Nanobody mutations at an interface with bacterial Cas2

Target, the CRISPR-associated endoribonuclease Cas2: MIFGGMRSMWILVMFDLPVDTPEAKAAYREFHDFLLDEGYLMLQYSVYARPCASEEVLDVHESRAEKRLPDDGQVRILKFTDSQYARMKTFYGKIRGPTEKAPDQLTFL

Starting nanobody: QVQLVESGGGLVQPGGRLRLSCAASGFTVSPQWMQWYRQSPGTERELVAAISLRTGIPDYGDSVKGRFTISRDNAKTTVYLEMNSLKPEDTATYYCSAVNPAGIYWGRGTQVTVSS

Predicted structure:
């Protein structure tokens, strides 16, 4: 069941990869470049998210990310709604940045 | 201050065409995605189309694939929605959205009415 007026989803890829050798740093850079080339935006170091217009697009990007996982380290993949993304709180030190608001009809569930 | 200004809406007959524009300004951190949503009275908002400003890769909602085309103007932080083969079901307020790591930003919307 799709809830709310925003039917798009987000895929988020978070990782903790070794960077202690030249090979490890190269693998990190390759995964970073892959995610950017696929249209992910970097929220912060090692945290990338991509909007997906449909579940079909979401599934494609999940599959592509799974096929390109680095050999070492940890990768987590999370899927969530536009309304959940819009409710993300961002802080710079102790100062809270602007909070995005979902359209009114995205708040039912 | 961030502003998103939509234009190009109007009344059109079924099978007709319209072109929407959205100009974004006032960003300290440039947006990386721009998007079109739509909503009819009494219904839920839906994502219509999105485009990466970094790569040019577009995404489309299922209901508009093959009929709508999203594009960007690299110099102006502006996106367009070319709407072809319009149906009464496309009648809605169309909202522009821009996304950067700091958040999602919204325009005020432009009305598209497809009369049958």
């Amino acid at each position: 069941m799709i809830f709310g007026g925003m039917r798009s989803m987000w895929i988020l890829v978070m990782f903790d990869l070794p960077v202690d050798t030249p090979e490890a740093k190269a693998a990190y850079r390759e995964f970073h470049d892959f995610l950017l080339d696929e249209g992910y935006l970097m929220l912060q170091y090692s945290v990338y998210a991509r909007p997906c217009a449909s579940e079909e697009v979401l599934d494609v990007h999940e599959s592509r990310a799974e096929k390109r996982l680095p050999d070492d380290g940890q990768v987590r993949i999370l899927k969530f709604t536009d309304s959940q993304y819009a409710r993300m709180k961002t802080f710079y030190g102790k100062i809270r940045g602007p909070t995005e608001k979902a359209p009114d009809q995205l708040t039912f569930l | 201050q961030v502003q998103l200004v939509e234009s190009g809406g109007g009344l059109v007959q079924p099978g007709g065409r319209l072109r929407l524009s959205c100009a974004a300004s006032g960003f300290t951190v440039s947006p990386q995605w721009m998007q079109w949503y739509r909503q009819s009275p009494g219904t839920e908002r839906e994502l219509v189309a999105a485009i990466s400003l970094r790569t040019g890769i577009p995404d489309y909602g299922d209901s508009v694939k093959g009929r709508f085309t999203i594009s960007r103007d690299n110099a102006k932080t502006t996106v367009y929605l070319e709407m072809n083969s319009l149906k009464p079901e496309d009648t809605a307020t169309y909202y522009c959205s821009a996304v950067n790591p700091a958040g999602i930003y919204w325009g005020r919307g432009t009305q598209v009415t497809v009369s049958s």

The site on Cas2 combined strand residues (Trp10, Leu41, Arg50, Pro51), helical residues (Leu36, Asp37, Glu56, Tyr85) and loop residues (Gly39, Ala53, Glu100). Numbering runs sequentially along each chain, with no antibody scheme, and every mutation is in the nanobody. All structures and outcomes here were computed, and none was checked by experiment.

The first candidate paired Val99→Met with Tyr105→Arg in CDR3. Val99 had rested on Cas2 Trp10, while Tyr105 grazed Cas2 Glu100. This was a far poorer predicted binder than the starting design. It had no reliable pose, and neither mutation could be blamed individually.

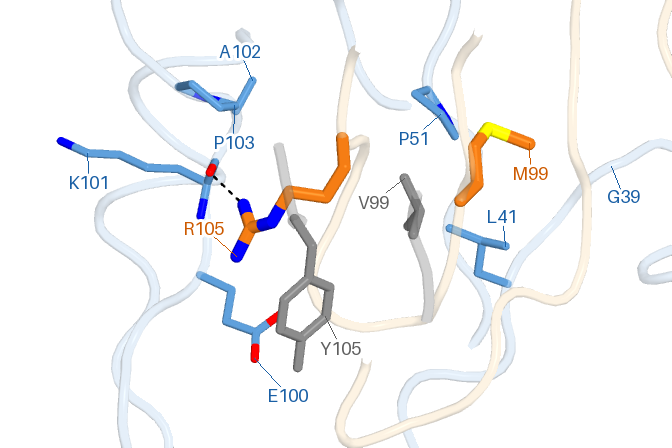
Val99→Met and Tyr105→Arg near Cas2 Leu41 and Glu100, with old side chains gray, new ones orange and target residues blue. Throughout, dashed lines are the polar contacts of just the one model drawn; the text goes by what most predictions agree on, which may be fewer bonds.

Pro101→Asn and Gly103→Ala were also in CDR3. The proline had lain against Cas2 Leu41, and the glycine had no lasting contact. The result was a poorer predicted binder with an uncertain pose. Both original residues have unusual backbone preferences, so the loop's shape may have suffered.

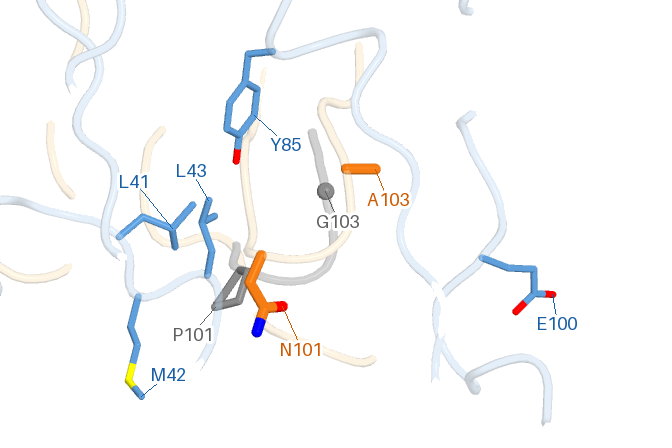
Pro101→Asn and Gly103→Ala near Cas2 Leu41, Leu43 and Tyr85.

Next came Trp33→Tyr in CDR1 with Ile57→Ser in CDR2. Trp33 had hydrogen-bonded to the Cas2 Gly39 backbone and covered Gly39, Arg50 and Pro51; Ile57 only brushed Cas2 Asp37, Glu38 and Arg50. A far poorer predicted binder emerged, with no dependable placement. The better-connected tryptophan was the likelier loss.

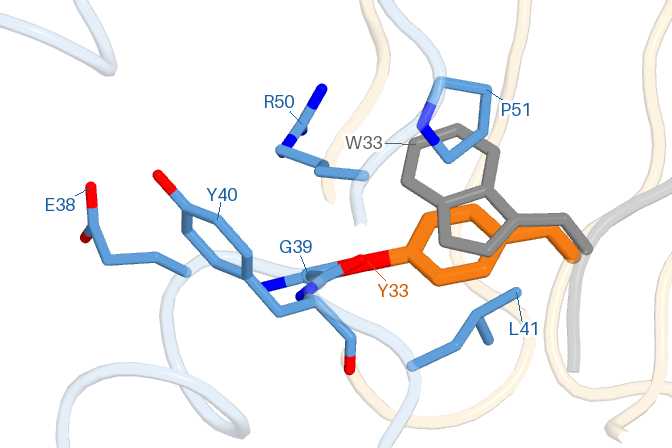
Trp33→Tyr beside Cas2 Gly39, Arg50 and Pro51.

Val29→Ile changed a CDR1 residue without steady target contact, while Ile104→Met changed a CDR3 residue touching Cas2 Tyr85 and Glu100. This better predicted binder became the current lead. Ile29 stayed off the target, Met104 nestled against Cas2 Trp10 and Tyr85, and nanobody Arg45 picked up Cas2 Phe108. Flexible methionine plausibly suited the aromatic patch, though neither mutation was tested alone.

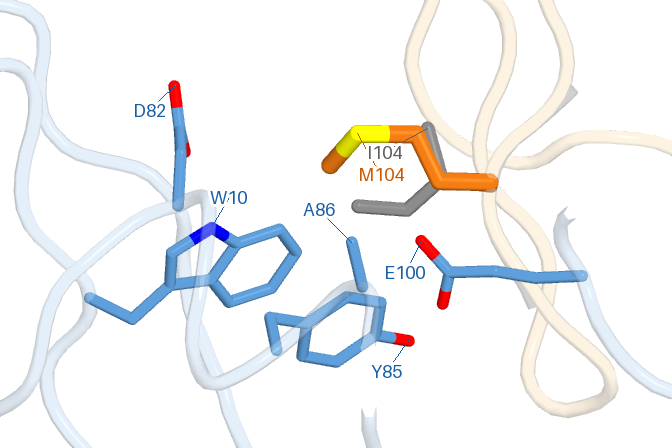
Ile104→Met among Cas2 Trp10, Tyr85 and Glu100.

Arg54→Leu replaced a CDR2 residue that had touched Cas2 Leu36, hydrogen-bonded to its backbone and formed a salt bridge with Asp37. It gave a poorer predicted binder than the current lead. Leu54 made no lasting contact, and nanobody Trp106 lost Cas2 Leu106. Leucine probably lacked the reach and polar tip for this spot.

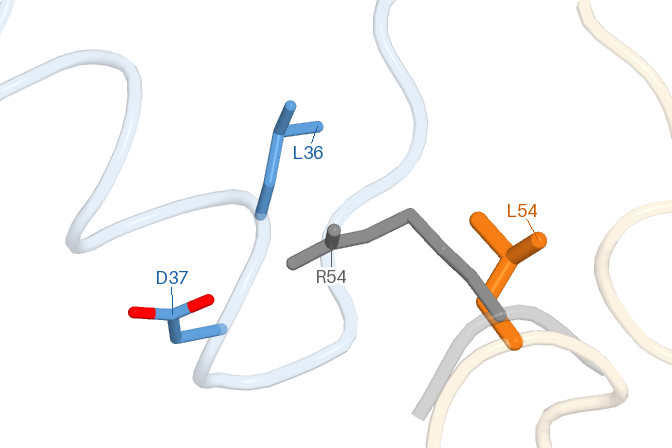
Arg54→Leu beside Cas2 Leu36 and Asp37.

Asp59→Asn was combined with Val99→Thr. Asp59, in CDR2, had made a salt bridge with Cas2 Arg50 and touched Ala53 and Val57, while Val99 sat against Cas2 Trp10 and Tyr85. The candidate was a far poorer predicted binder and found no settled pose. Either losing the charge or putting a hydroxyl against aromatic rings could have been responsible.

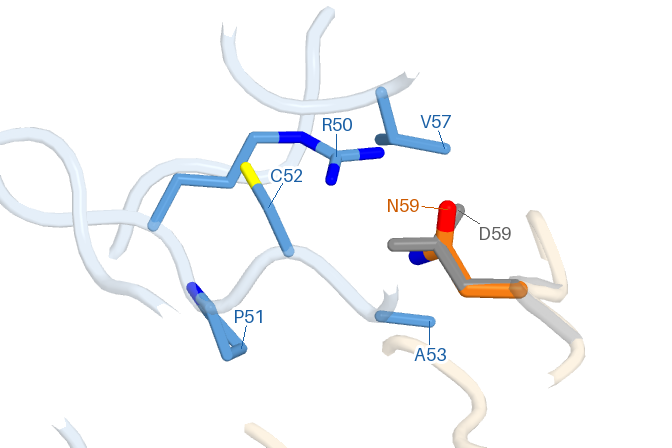
Asp59→Asn overlaid on the lead's pose, near Cas2 Arg50, Ala53 and Val57.

Asp59→Thr altered that same partner of Cas2 Arg50 on its own. This too was a far poorer predicted binder, without a trustworthy pose. Neutral threonine cannot form the salt bridge, which suggested that the carboxylate mattered.

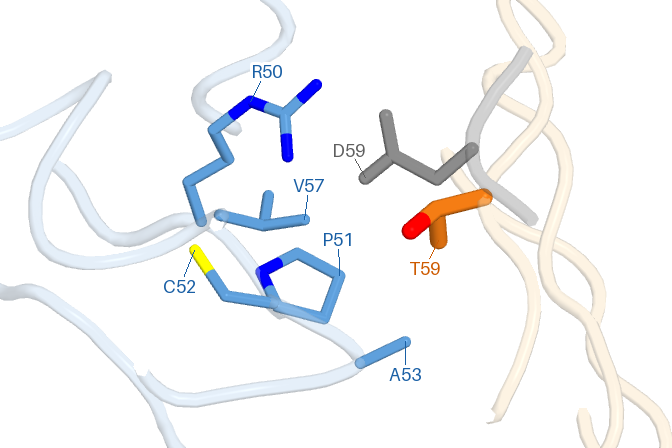
Asp59→Thr near Cas2 Arg50, Ala53 and Val57.

Trp33→Tyr was then made alone, at the contact with Cas2 Gly39, Arg50 and Pro51. That sufficed to make a far poorer predicted binder, with no convincing placement. Tyrosine is aromatic too, but probably could not reproduce the indole's broad face and hydrogen-bond geometry.

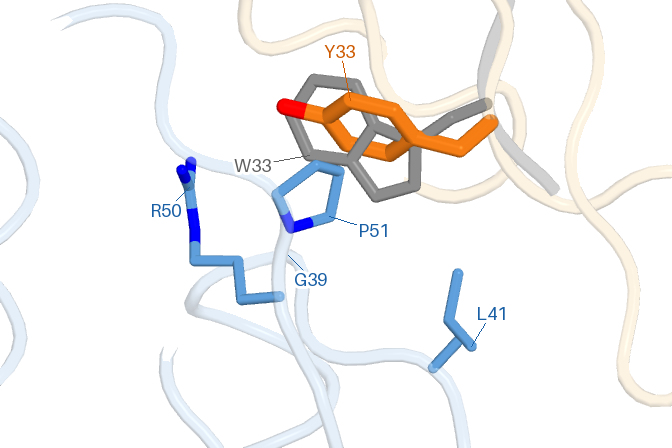
Trp33→Tyr among Cas2 Gly39, Leu41, Arg50 and Pro51.

Asn100→Asp added a charge where the CDR3 backbone had hydrogen-bonded to Cas2 Tyr85. A poorer predicted binder resulted. The pose shifted, Asp100 only skimmed Cas2 Leu41 and Tyr85, and nanobody Arg45 left Cas2 Phe108. Since the lost hydrogen bond came from the backbone, the charge may have acted by repositioning the loop.

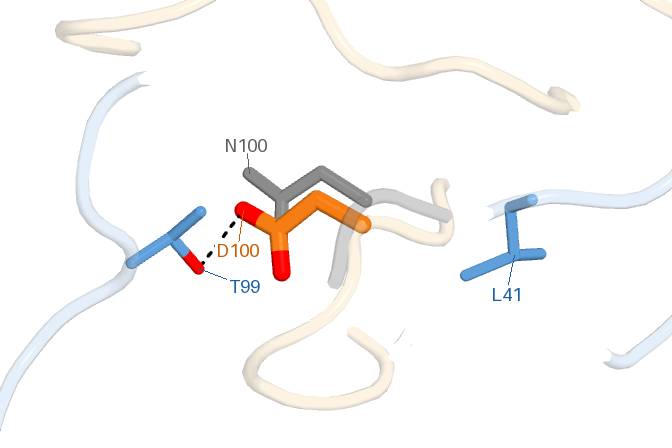
Asn100→Asp near Cas2 Leu41 and Thr99.

Gln32→Glu changed a CDR1 residue lying against Cas2 Leu41. It produced a better predicted binder, which took over as the current lead. Glu32 kept that contact and nanobody Trp106 gained Cas2 Pro103, while Arg54 lost its hydrogen bond and salt bridge to the target. These contacts did not readily explain the gain.

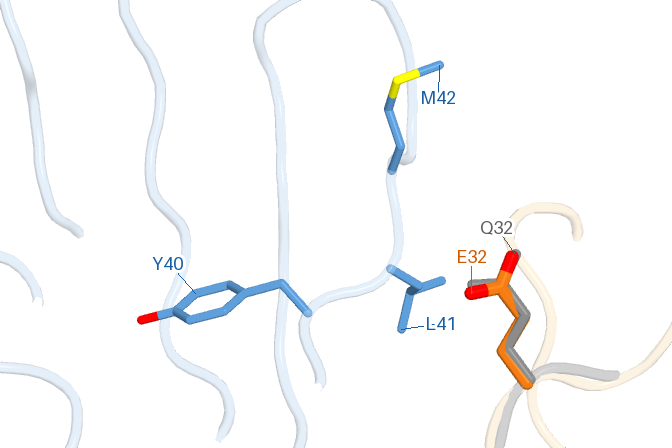
Gln32→Glu beside Cas2 Tyr40, Leu41 and Met42.

Another candidate joined Trp33→Tyr to Ala102→Asp. Trp33 still held its Cas2 Gly39 patch, and Ala102, in CDR3, lightly touched Cas2 Thr99 and Glu100. It was a far poorer predicted binder than the current lead, with an unresolved pose. Tyr33 could account for that, leaving the aspartate's effect unknown.

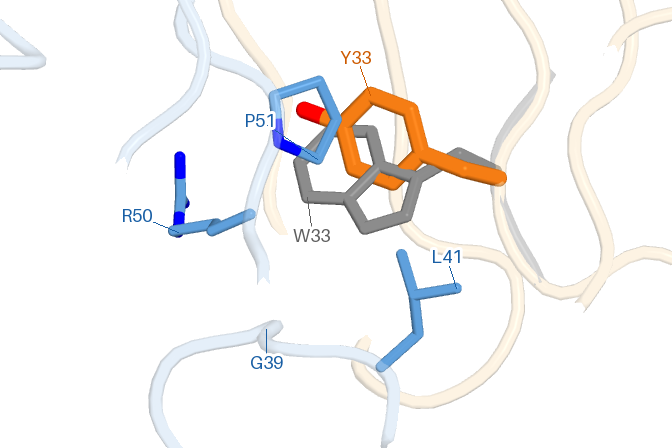
Trp33→Tyr overlaid on the lead's pose, near Cas2 Gly39, Arg50 and Pro51.

Gly103→Met added a side chain where glycine had just grazed Cas2 Tyr85. This made a poorer predicted binder. Met103 reached Cas2 Pro98 and Thr99, but neighboring Met104 lost Cas2 Ala86, so the new contacts may have come at the expense of the loop's fit.

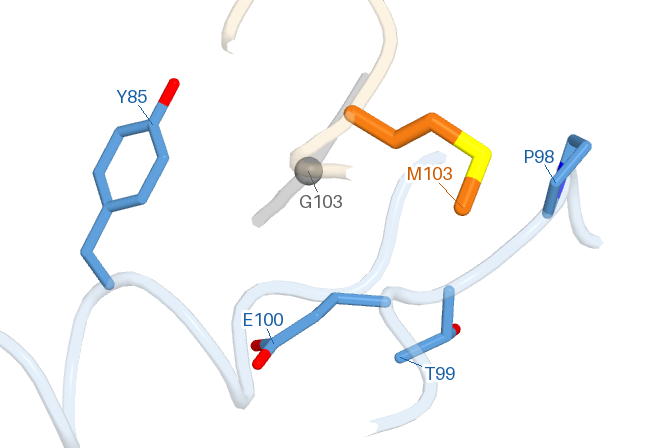
Gly103→Met near Cas2 Tyr85, Pro98 and Thr99.

Asp59→Gly was paired with Gly103→Met, at the same slight contact with Cas2 Tyr85. Besides its salt bridge to Cas2 Arg50, Asp59 now hydrogen-bonded to the target's Ala53 backbone. The pair gave a far poorer predicted binder that could not be placed reliably. Met103 alone had cost less, implicating the missing carboxylate.

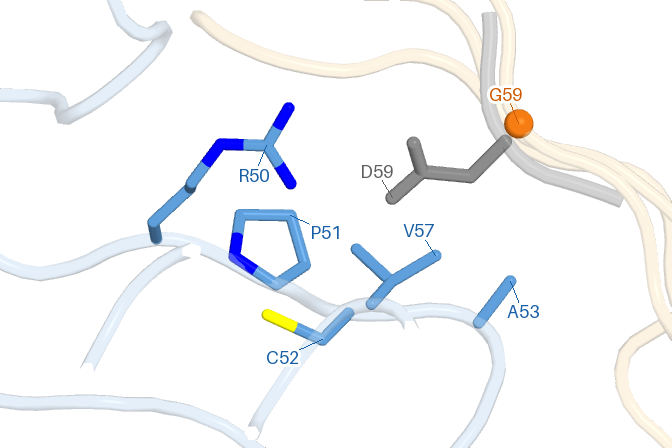
Asp59→Gly overlaid on the lead's pose, near Cas2 Arg50, Ala53 and Val57.

Trp33→Tyr also appeared with Arg54→Val. Trp33 had its usual contacts around Cas2 Gly39, while Arg54 by now only leaned on Cas2 Leu36. Again the outcome was a far poorer predicted binder with no firm pose. Given the effect of Tyr33 alone, little could be inferred about valine.

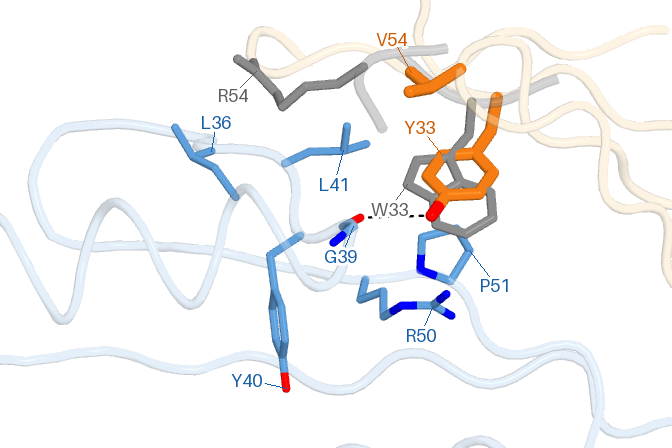
Trp33→Tyr and Arg54→Val near Cas2 Leu36, Gly39 and Arg50.

Gly103→Ile put a branched side chain at the glycine bordering Cas2 Tyr85. The candidate was a poorer predicted binder. Ile103 touched Cas2 Pro98 and Glu100 and made a backbone hydrogen bond to the latter, but the pose moved. Val99 lost Cas2 Trp10 and Tyr85, and Asn100 lost its bond to that tyrosine. As with methionine, bulk here seemed to displace its neighbors.

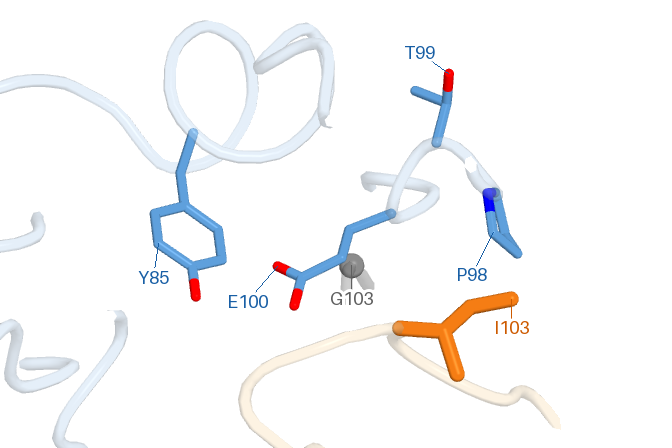
Gly103→Ile near Cas2 Tyr85, Pro98 and Glu100.

Pro101→Leu accompanied Gly103→Met. The proline had contacted Cas2 Leu41 and Leu43, with the glycine at the edge of Cas2 Tyr85. Together they made a far poorer predicted binder. Leu101 touched Cas2 Leu41 and Met42, and Met103 touched Cas2 Pro98 and Thr99. Arg54 gained hydrogen bonds to the target's Leu36 and Tyr40 backbones, but Asn100 lost its bond to Cas2 Tyr85. The drop exceeded that of Met103 alone, suggesting that proline helped shape the loop.

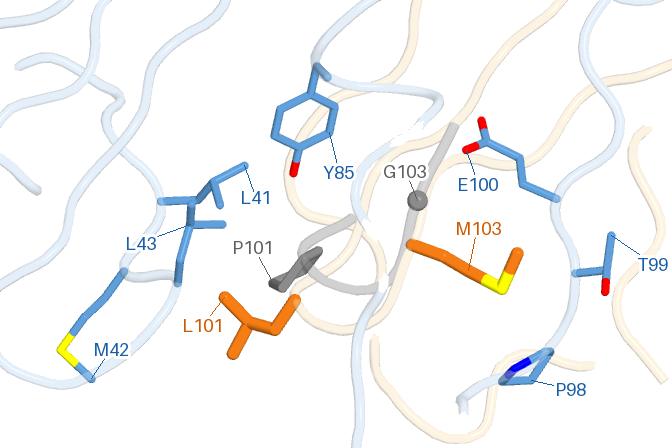
Pro101→Leu and Gly103→Met near Cas2 Leu41, Met42, Tyr85 and Pro98.

Ala102→Tyr came with Tyr105→Lys. Ala102 had brushed Cas2 Thr99 and Glu100, and Tyr105 had rested on that glutamate. This was a better predicted binder and became the current lead. Tyr102 took over the Cas2 Glu100 contact, while Lys105 had no steady partner. Pro101 gained a backbone hydrogen bond to Cas2 Tyr85 but left Leu41, and nanobody Trp106 left Cas2 Pro103. Moving the aromatic ring may have seated the loop better, though the two mutations were not separated.

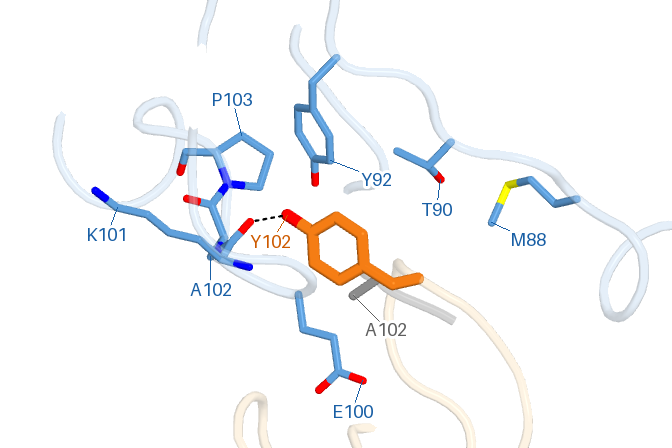
Ala102→Tyr near Cas2 Met88, Tyr92 and Glu100.

That candidate was the best overall, carrying Val29→Ile, Gln32→Glu, Ala102→Tyr, Ile104→Met and Tyr105→Lys. It was a far better predicted binder than the start, with a moderately confident modelled interface.

Final nanobody: QVQLVESGGGLVQPGGRLRLSCAASGFTISPEWMQWYRQSPGTERELVAAISLRTGIPDYGDSVKGRFTISRDNAKTTVYLEMNSLKPEDTATYYCSAVNPYGMKWGRGTQVTVSS

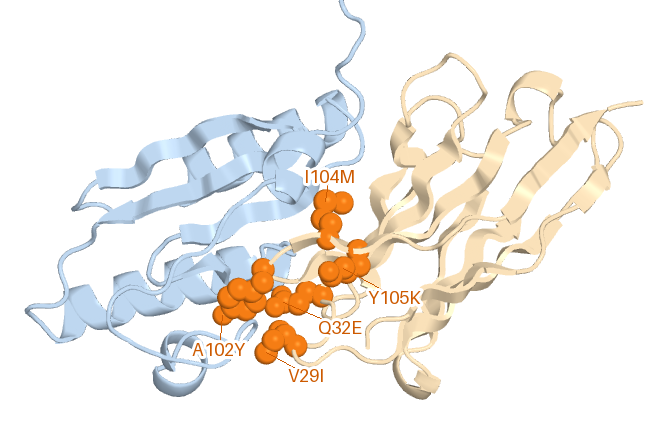
The final complex, with Cas2 pale blue, the nanobody pale orange and the side chains that differ from the start as orange spheres.

For this target, the predictions favored two anchors: tryptophan at nanobody position 33, over Cas2 Gly39, Arg50 and Pro51, and aspartate at 59, paired with Cas2 Arg50. They also preferred glutamate to glutamine at 32, and arginine to leucine at 54, although the arginine's salt bridge proved dispensable.

In CDR3, they favored keeping Val99, Asn100, Pro101 and Gly103, which appeared to seat hydrophobic side chains and backbone hydrogen bonds against Cas2 Trp10, Leu43 and Tyr85. The evidence for Val99 and Pro101 came only from paired mutations, as did the support for an aromatic ring at 102 and a flexible hydrophobic side chain at 104. The framework contacts of Tyr37 with Cas2 Asp82 and Lys65 with Cas2 Glu56 went untested. The predictions argued against tyrosine at 33, a neutral residue at 59, an acid at 100 and bulk at 103, even where that bulk made new contacts.